Interviewer: The target is the DUF6916 domain-containing protein from Chloroflexota, perhaps only one domain of it. These are the two starting sequences.
Target: MTSLDKLQSADFLPCINQTFRIQLNGSGSVDLELVNVTEADSMRRPERAAPAARQPFSLHFLGPVSSQYLAQHIYRLEHAQLGAFDLFIVPLGPEAGRMRYEAIFA
Starting binder: QLRNFEDFSNTRIVLARLPDGRPGAARVRTYFEDGRVREEVLDYIDEDDLDWDEVEFIANSLQ

Predicted complex (target, then binder):
Amino acid sequence: MTSLDKLQSADFLPCINQTFRIQLNGSGSVDLELVNVTEADSMRRPERAAPAARQPFSLHFLGPVSSQYLAQHIYRLEHAQLGAFDLFIVPLGPEAGRMRYEAIFA
Amino acid sequence: QLRNFEDFSNTRIVLARLPDGRPGAARVRTYFEDGRVREEVLDYIDEDDLDWDEVEFIANSLQ
């Protein structure tokens, strides 16, 4: 199991287009496809932003074609190379029948 | 955990000018209604009241 506080954007870049699986107790599993990694420079904070010890980044996922989506919550994601870790996942809205999600590492 | 798309709702804080032109943010609700994604502004937050850790945005790179 990889510690979440040691993961950086560079760890996720090779995983673009790969599947991260969430197991739902009693409800099966949901597969999310990692589609992008964005670092803080492209999310430029205003000059009044609080100081940060690390460079923030975000992950963007696409869910399966479905009529259902994951509510905003902390989920355990599993990946074949990175292992398992907990992420706060925020649904952003459907796109072509797939829900878009974001996880921010700030 | 799982919800239907027809019940989709999300609230986010995004940088925006207040109606009187002052800098700040808007609390925006995005929801699904009748097959369409819709947005509404719930309130505005003055710059002096912002928690900047909450304002970090979704990147524009999911195009």
How does the starting design sit?

Designer: It's a 63-residue minibinder, and its position on the target can't be modelled with confidence, so I can't assign it any contacts. Whenever we speak of binding here, we mean a computed prediction, and the structures are computed too; nothing has been measured.

Interviewer: The first mutant is p.Ala59Gly, in the binder's helix. Does it leave binding unchanged?

Designer: Ala59 has no reliable contacts to describe beforehand. Yes, binding is predicted to be about unchanged, and the starting design remains the current lead. Gly59 has no trustworthy placement either. The replacement removes only a methyl group, which may be too small a change to matter.

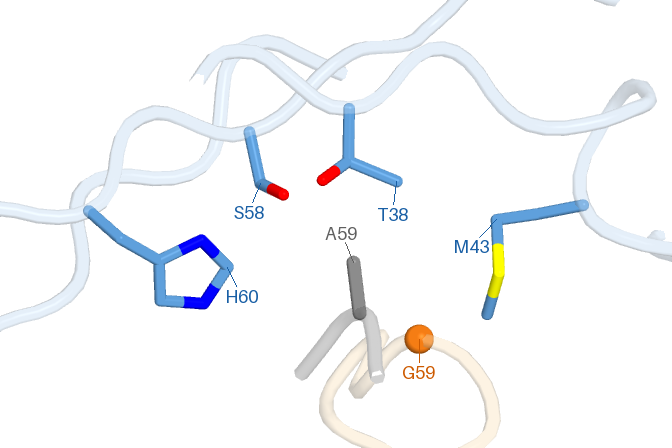
Close-up of p.Ala59Gly, with the old side chain in gray, the new one in orange and target residues Thr38, Met43, Ser58 and His60 in blue. Here and below, any dashes link polar atoms that lie close in one sampled model; only those that persist from model to model count as bonds in the text.

Interviewer: Next is p.Phe8Thr + p.Leu62Gln, both in loops. Would this pair likely compromise the hold of the binder on the target?

Designer: Neither old residue has a dependable contact. Yes, the predicted hold is weaker, so the lead stays. The mutant has no confident placement. Both replacements trade a greasy side chain for a polar one, which may cost burial, but they can't be judged separately.

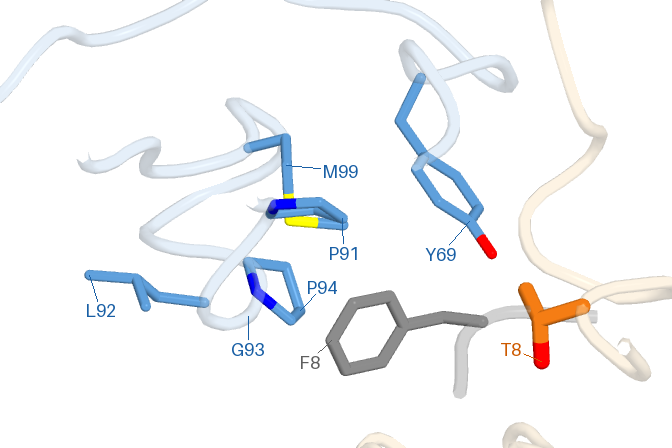
Close-up of p.Phe8Thr, with target residues Tyr69, Pro91, Leu92, Gly93, Pro94 and Met99.

Interviewer: Then p.Phe5Met + p.Val37Ala + p.Leu62Ile: two loop positions and one in the third strand. Would this be considered an affinity-maturing change?

Designer: Again, the old residues have no reliable contacts. No, predicted affinity stays about flat, and the starting design is still the lead. The new side chains can't be placed confidently. All three remain nonpolar, which may be why little changes.

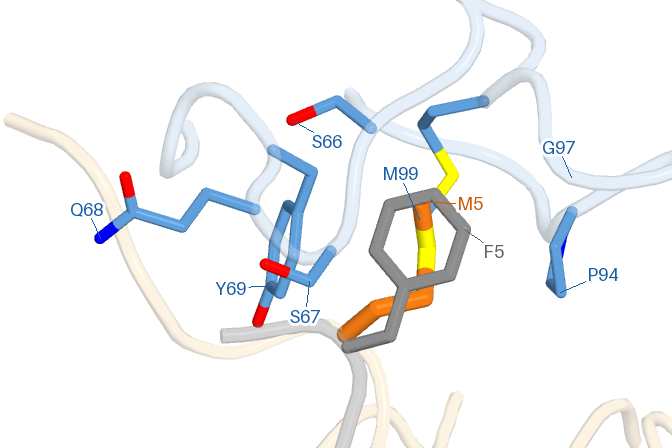
Close-up of p.Phe5Met, with target residues Ser66, Ser67, Gln68, Tyr69, Pro94, Gly97 and Met99.

Interviewer: Now p.Arg3Pro + p.Asn10Ser, one in the N-terminal loop and one in the first strand. After these, does the binder bind the target more or less avidly?

Designer: Arg3 and Asn10 start without a defined partner. More avidly, it seems from the prediction, and both replacements carry forward. The binder now has a pose to read: Pro3 rests against the target's Tyr69 and shares a backbone-to-backbone hydrogen bond with it, while Ser10's side chain hydrogen-bonds to the backbone of target Pro91. Swapping a charged side chain for a nonpolar one beside Tyr69 plausibly helps, though the two changes aren't separated.

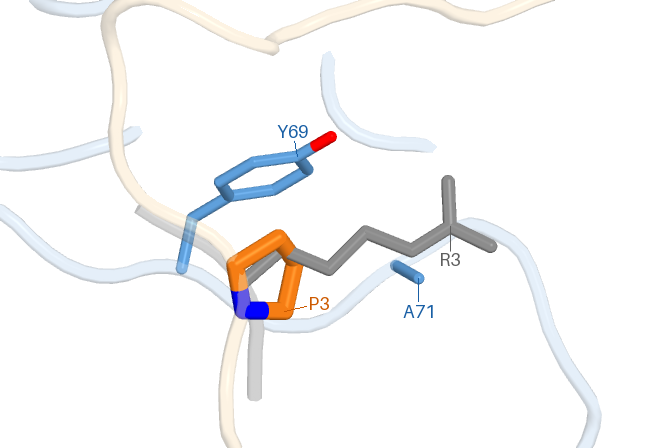
Close-up of p.Arg3Pro, with target residues Tyr69 and Ala71.

Interviewer: On that new lead, p.Phe5Ile. What does Phe5 do, and does replacing it leave binding unchanged?

Designer: Phe5 lies in the loop against target residues Ser66, Ser67, Gln68, Tyr69, Pro94, Gly97 and Met99, with a backbone-to-backbone hydrogen bond to Ser67. No, predicted binding goes up, and Ile5 is kept. It holds the Ser67 bond and most of the packing but leaves Ser66 and Gly97. Elsewhere, Asp7's backbone bond to Tyr69 and Arg12's contact with Val90 disappear. With fewer contacts overall, the model doesn't show why this is better.

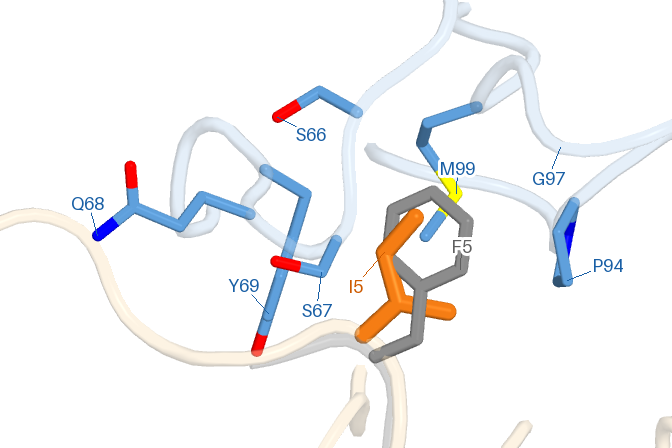
Close-up of p.Phe5Ile, with target residues Ser66, Ser67, Gln68, Tyr69, Pro94, Gly97 and Met99.

Interviewer: What about p.Pro3Arg + p.Ile5Pro + p.Ser10Asn? Would it likely compromise the hold?

Designer: These positions supply the backbone pairing with Tyr69 and Ser67, the packing around them, and the side-chain bond to Pro91's backbone. Yes, the predicted hold is badly compromised, so the lead stands. No reliable pose remains. One possible factor is a charge returning beside Tyr69, but three changes arrive together.

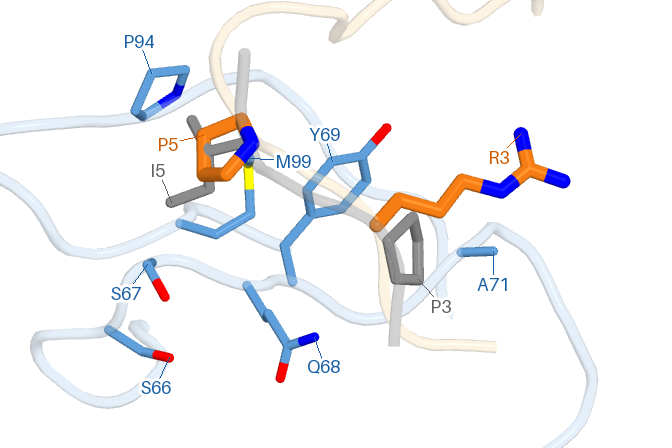
Close-up of p.Ile5Pro and p.Pro3Arg, with target residues Ser66, Ser67, Gln68, Tyr69, Ala71, Pro94 and Met99.

Interviewer: Next, p.Asn4Pro + p.Asp7Gly, also in the loop. Is that affinity-maturing?

Designer: Asn4 only grazes target residues Ser67, Gln68 and Tyr69, and Asp7 only grazes Tyr69. No, predicted affinity is about flat, and neither replacement is kept. Pro4 and Gly7 make the same glancing contacts, while Arg12 regains Val90. Side chains with so little contact probably have little to lose.

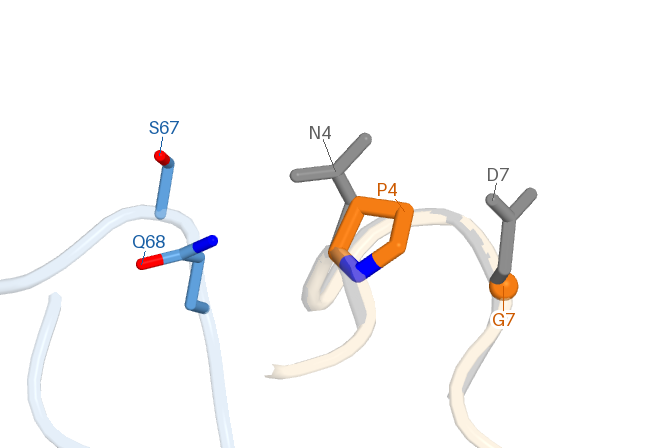
Close-up of p.Asn4Pro and p.Asp7Gly, with target residues Ser67 and Gln68.

Interviewer: And p.Phe32Tyr, in the second strand? Does the binder then bind more or less avidly?

Designer: Phe32 sits against target Pro94. Apparently neither; predicted binding looks about the same, and Phe32 stays in the lead. Tyr32 meets Pro94 too. It keeps the aromatic ring, which probably preserves that contact.

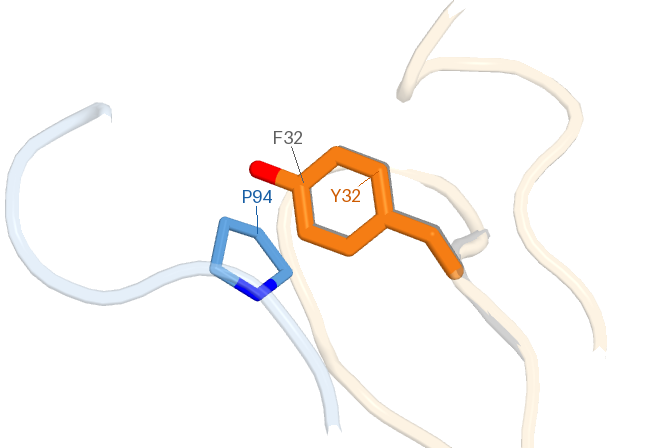
Close-up of p.Phe32Tyr, with target residue Pro94.

Interviewer: Now p.Pro3Arg + p.Ile5Phe + p.Asp7Gly. Does this leave binding unchanged?

Designer: Pro3 pairs with and leans on Tyr69; Ile5 pairs with Ser67 and packs around Gln68, Tyr69, Pro94 and Met99; Asp7 has only slight contact with Tyr69. No, predicted binding goes down, by a large margin, and the lead is unchanged. The confident pose is gone. Arg3 is a suspect, since it puts charge where a nonpolar residue met Tyr69, but this mutant doesn't isolate it.

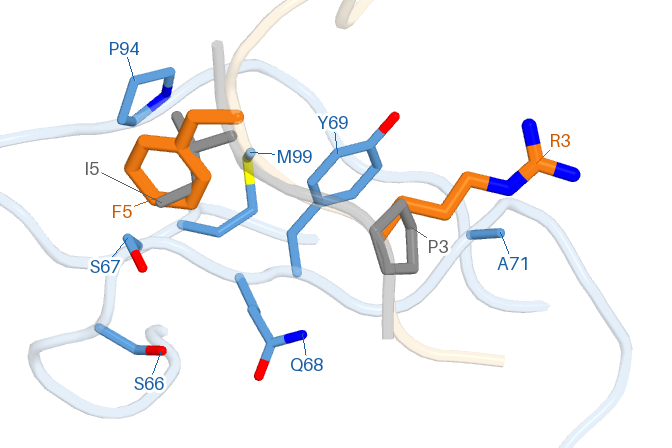
Close-up of p.Ile5Phe and p.Pro3Arg, with target residues Ser66, Ser67, Gln68, Tyr69, Ala71, Pro94 and Met99.

Interviewer: Then p.Leu2Lys + p.Asp7Ser + p.Phe57Met. Would that compromise the hold?

Designer: In the loop, Leu2 packs against target Leu24 and Gln68, and its backbone hydrogen-bonds to Gln68. Phe57, in the helix, covers Ala40 and Arg45; Asp7 has little contact. Yes, the hold is predicted to be severely compromised, and nothing carries forward. No dependable placement survives. A charged lysine probably suits the greasy neighborhood of Leu24 poorly, though the other two changes may contribute.

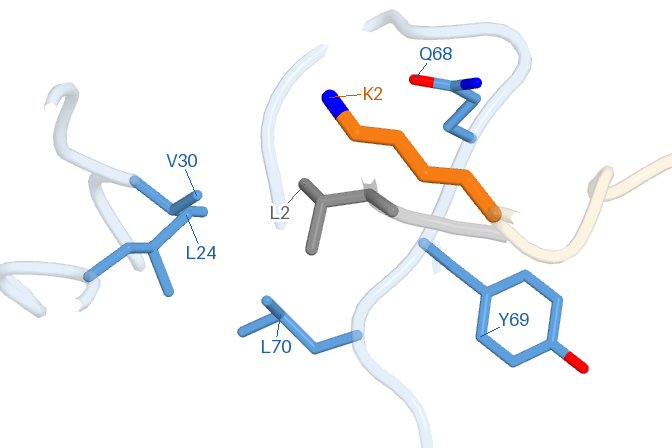
Close-up of p.Leu2Lys, with target residues Leu24, Val30, Gln68, Tyr69 and Leu70.

Interviewer: Next comes p.Ser10Ala + p.Thr11Val + p.Phe57Pro. Affinity-maturing?

Designer: Ser10 bonds through its side chain to Pro91's backbone, Thr11 bonds through its own backbone to Gln72, and Phe57 packs on Ala40 and Arg45. No, the prediction is that it erodes affinity, so the lead holds. The binder adopts a different pose in which Ala10 and Pro57 have no lasting contact and Val11 swaps the Gln72 bond for packing on Leu92. Alanine has no hydroxyl with which to replace serine's bond, a likely part of the loss.

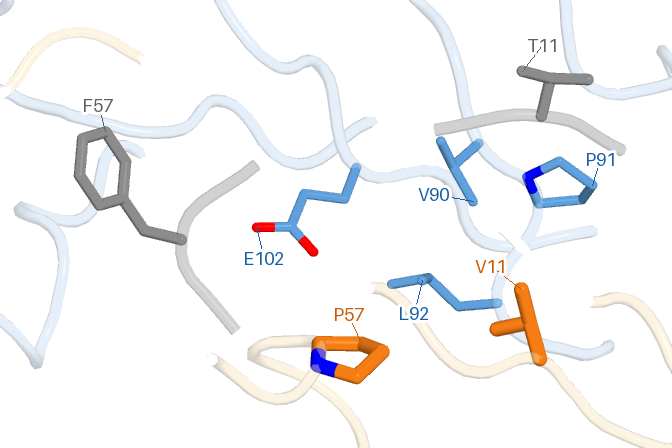
Close-up of p.Phe57Pro and p.Thr11Val, with the old binder laid onto the new pose and target residues Val90, Pro91, Leu92 and Glu102.

Interviewer: How about p.Ile5Phe + p.Phe8Leu + p.Ser9Trp? More or less avid?

Designer: Ile5 has the contacts already described. Phe8 packs on target Tyr69, Pro91, Leu92, Gly93 and Met99, and Ser9's backbone bonds to Tyr69. Apparently neither; binding is predicted to be about the same, and the lead keeps all three old residues. Phe5 regains Ser66 and Gly97, Leu8 gives up Leu92 and Gly93, and Trp9 keeps the backbone bond. Asp7 also regains its backbone bond to Tyr69. The gains and losses may offset each other.

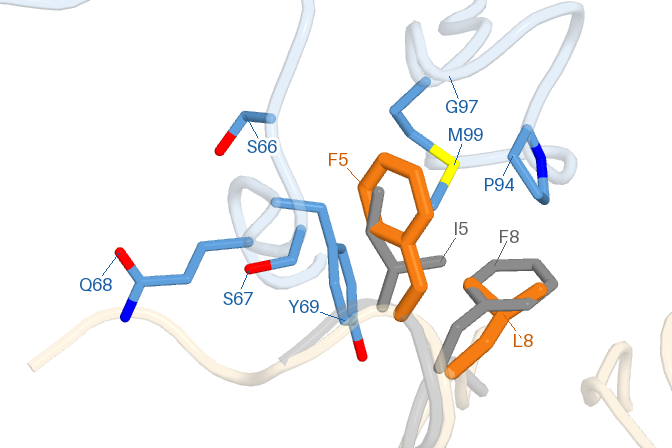
Close-up of p.Ile5Phe and p.Phe8Leu, with target residues Ser66, Ser67, Gln68, Tyr69, Pro94, Gly97 and Met99.

Interviewer: Now p.Asn4Pro + p.Leu15Met + p.Phe32Leu. Does it leave binding unchanged?

Designer: Asn4 makes glancing contact with Ser67, Gln68 and Tyr69; Leu15, in the first strand, has no steady partner; Phe32 touches Pro94. No, predicted binding goes up, and all three replacements join the lead. Pro4 and Leu32 keep the old contacts, and Met15 reaches target Met43. The pose shifts, bringing Ala25 and Trp52 to Met43 and Arg12 to Val90. Glu56 moves away from like-charged Glu102, a plausible relief, and also leaves Ile104. Credit can't be divided among the three.

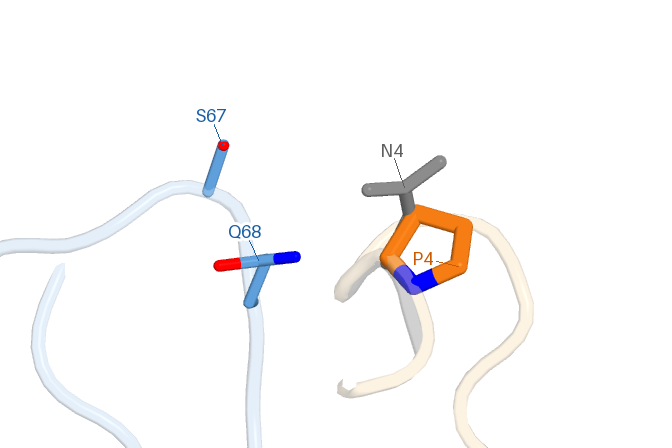
Close-up of p.Asn4Pro, with target residues Ser67 and Gln68.

Interviewer: On this lead, p.Asp43Glu + p.Phe57Ala. Would it compromise the hold?

Designer: Asp43, in the third strand, has no steady contact; Phe57 now packs on target Ile74 and Phe88. Yes, the predicted hold is weaker, and both old residues stay. Glu43 still touches nothing steadily, while Ala57 merely brushes Ile104. The pose shifts, losing Arg12 to Val90, Ala25 to Met43 and Trp52 to Pro46. Alanine is probably too small to fill phenylalanine's place, although the pair isn't separated.

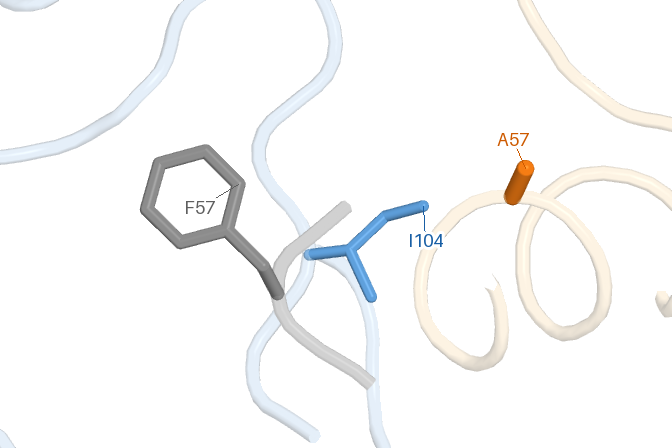
Close-up of p.Phe57Ala, with the old binder laid onto the new pose and target residue Ile104.

Interviewer: Three helix changes next: p.Trp52Asp + p.Glu54Asp + p.Val55Leu. Affinity-maturing?

Designer: Trp52 covers target Met43, Arg44, Arg45 and Pro46, Val55 touches Met43, and Glu54 has no steady contact. Yes, it is predicted to mature affinity, and all three carry forward. Asp52 and Asp54 lack steady contacts, but Leu55 packs on Pro46, Arg48 and Ala49. As the pose shifts, Glu47's backbone bonds to Arg48, Phe57 reaches Ile104 and Ile58 reaches Pro46. Met15 and Ala25 leave Met43, and Asp53 loses a salt bridge with Arg45. Leucine's larger greasy side chain may help at 55, but the effect belongs to the set.

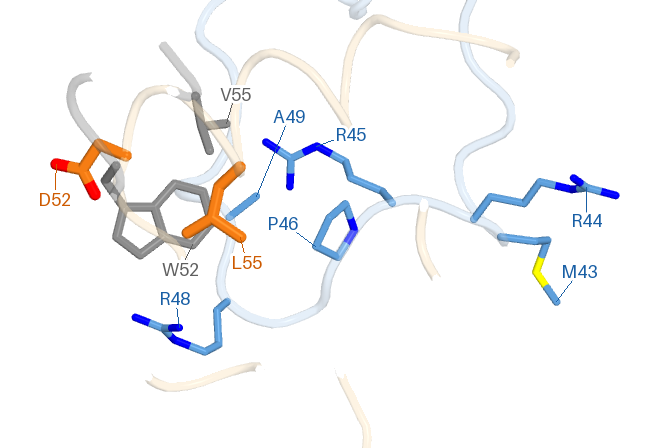
Close-up of p.Trp52Asp and p.Val55Leu, with target residues Met43, Arg44, Arg45, Pro46, Arg48 and Ala49.

Interviewer: Now a single replacement, p.Pro4Leu. More or less avid?

Designer: Pro4 lightly touches Ser67, Gln68 and Tyr69. Less avidly, it seems, and the predicted drop is large, so Pro4 stays. Leu4 has the same light contacts. Pro3 gains Ala71 and Val37 gains Gly93, while Ile5 loses Met99, Leu55 loses Ala49 and Asn60 loses Pro56. Those modest shifts don't explain so large a fall.

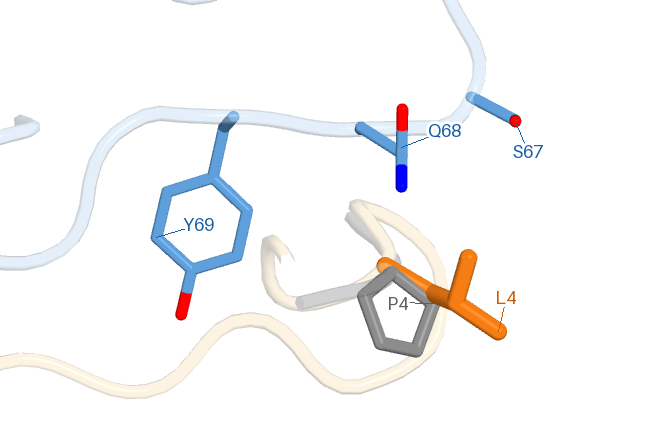
Close-up of p.Pro4Leu, with target residues Ser67, Gln68 and Tyr69.

Interviewer: And p.Pro3Asp + p.Asp7Val? Does binding stay unchanged?

Designer: Pro3 still pairs with and packs on Tyr69, and Asp7 only skims it. No, predicted binding goes down, far down, and the lead is kept. There is no confident pose to inspect. Aspartate probably loses the nonpolar contact with Tyr69, though Val7 could share the blame.

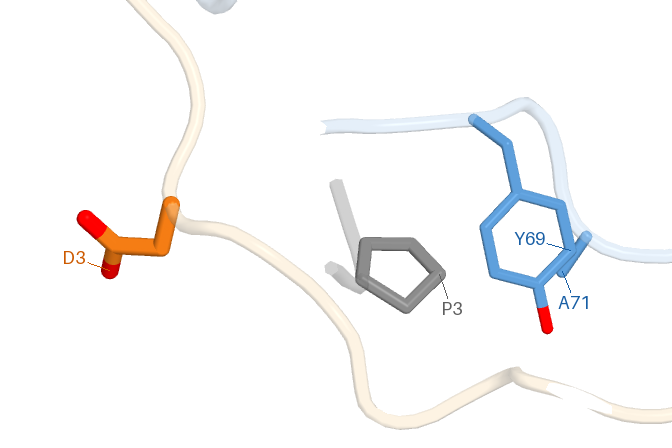
Close-up of p.Pro3Asp, with the variant laid onto the earlier design's pose and target residues Tyr69 and Ala71.

Interviewer: Then p.Leu2Phe + p.Thr11Leu. Would it compromise the hold?

Designer: Leu2 packs on Leu24 and Gln68 and bonds to Gln68 through its backbone; Thr11's backbone bonds to Gln72. Yes, the hold is predicted to be heavily compromised, and neither replacement is kept. Yet both backbone bonds survive, and Phe2 adds Leu70. The pose shifts: Arg12 gains Leu92, but Glu47 loses its bond to Arg48 and Leu55 loses Pro46 and Arg48. The local contacts don't account for the fall; the losses at the helix end may contribute.

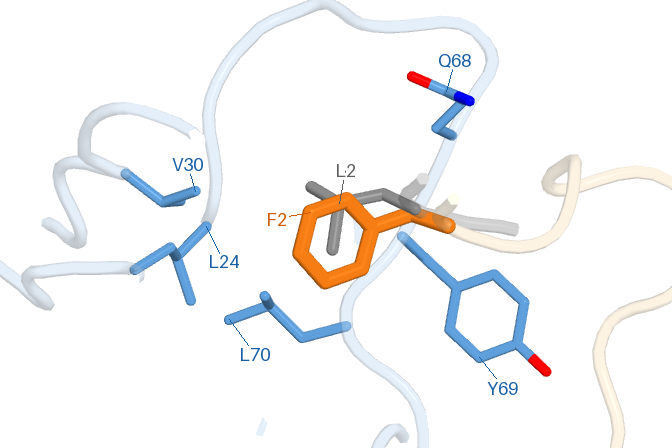
Close-up of p.Leu2Phe, with target residues Leu24, Val30, Gln68, Tyr69 and Leu70.

Interviewer: Which design finishes as the overall best?

Designer: The mutant that brought in Asp52, Asp54 and Leu55, on top of Pro3, Pro4, Ile5, Ser10, Met15 and Leu32. It is predicted to bind far better than the start, with a confidently modelled interface.
Final binder: QLPPIEDFSSTRIVMARLPDGRPGAARVRTYLEDGRVREEVLDYIDEDDLDDDDLEFIANSLQ

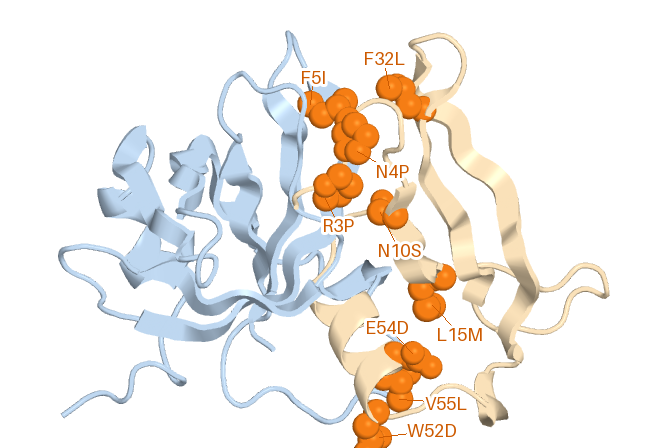
The whole final complex, with the target in pale blue, the binder in pale orange and the side chains that differ from the start as orange spheres.

Interviewer: So what does this target want from a binder?

Designer: The predictions favor two anchored regions. The first is the N-terminal loop and first strand, lying along target residues 66 to 72 and 90 to 94. Position 2 favors leucine; lysine and phenylalanine both came with large losses, each alongside other changes. Position 3 favors proline against Tyr69, and every mutant putting arginine or aspartate there fell far, though never alone. Position 5 wants a nonpolar side chain: isoleucine beat phenylalanine when tested singly, but phenylalanine was tolerated in one combination. At position 8, a greasy residue looks suitable, with leucine tolerated in company. Position 10 favors serine, whose side chain reaches Pro91's backbone.

Interviewer: And the second region?

Designer: The helix and the residues after it. Leu55 and Ile58 offer greasy surface to Pro46, and Phe57 does so to Phe88 and Ile104. Methionine, proline and alanine at 57 all appeared in weaker mutants, so a large aromatic looks preferable there, with the doubt that other changes came too. Beyond the helix, Ser61 and the backbone of Leu62 hydrogen-bond to Glu102.

Interviewer: What should a designer avoid?

Designer: The predictions argue against charge at positions 2 and 3, and against leucine at 4, the clearest single warning, even though its contacts don't explain it. Position 32 is more forgiving: phenylalanine, tyrosine and leucine all meet Pro94. And contact counting alone misleads: Ile5 improved the prediction with fewer contacts, and Phe2 gained one in a mutant that fell far.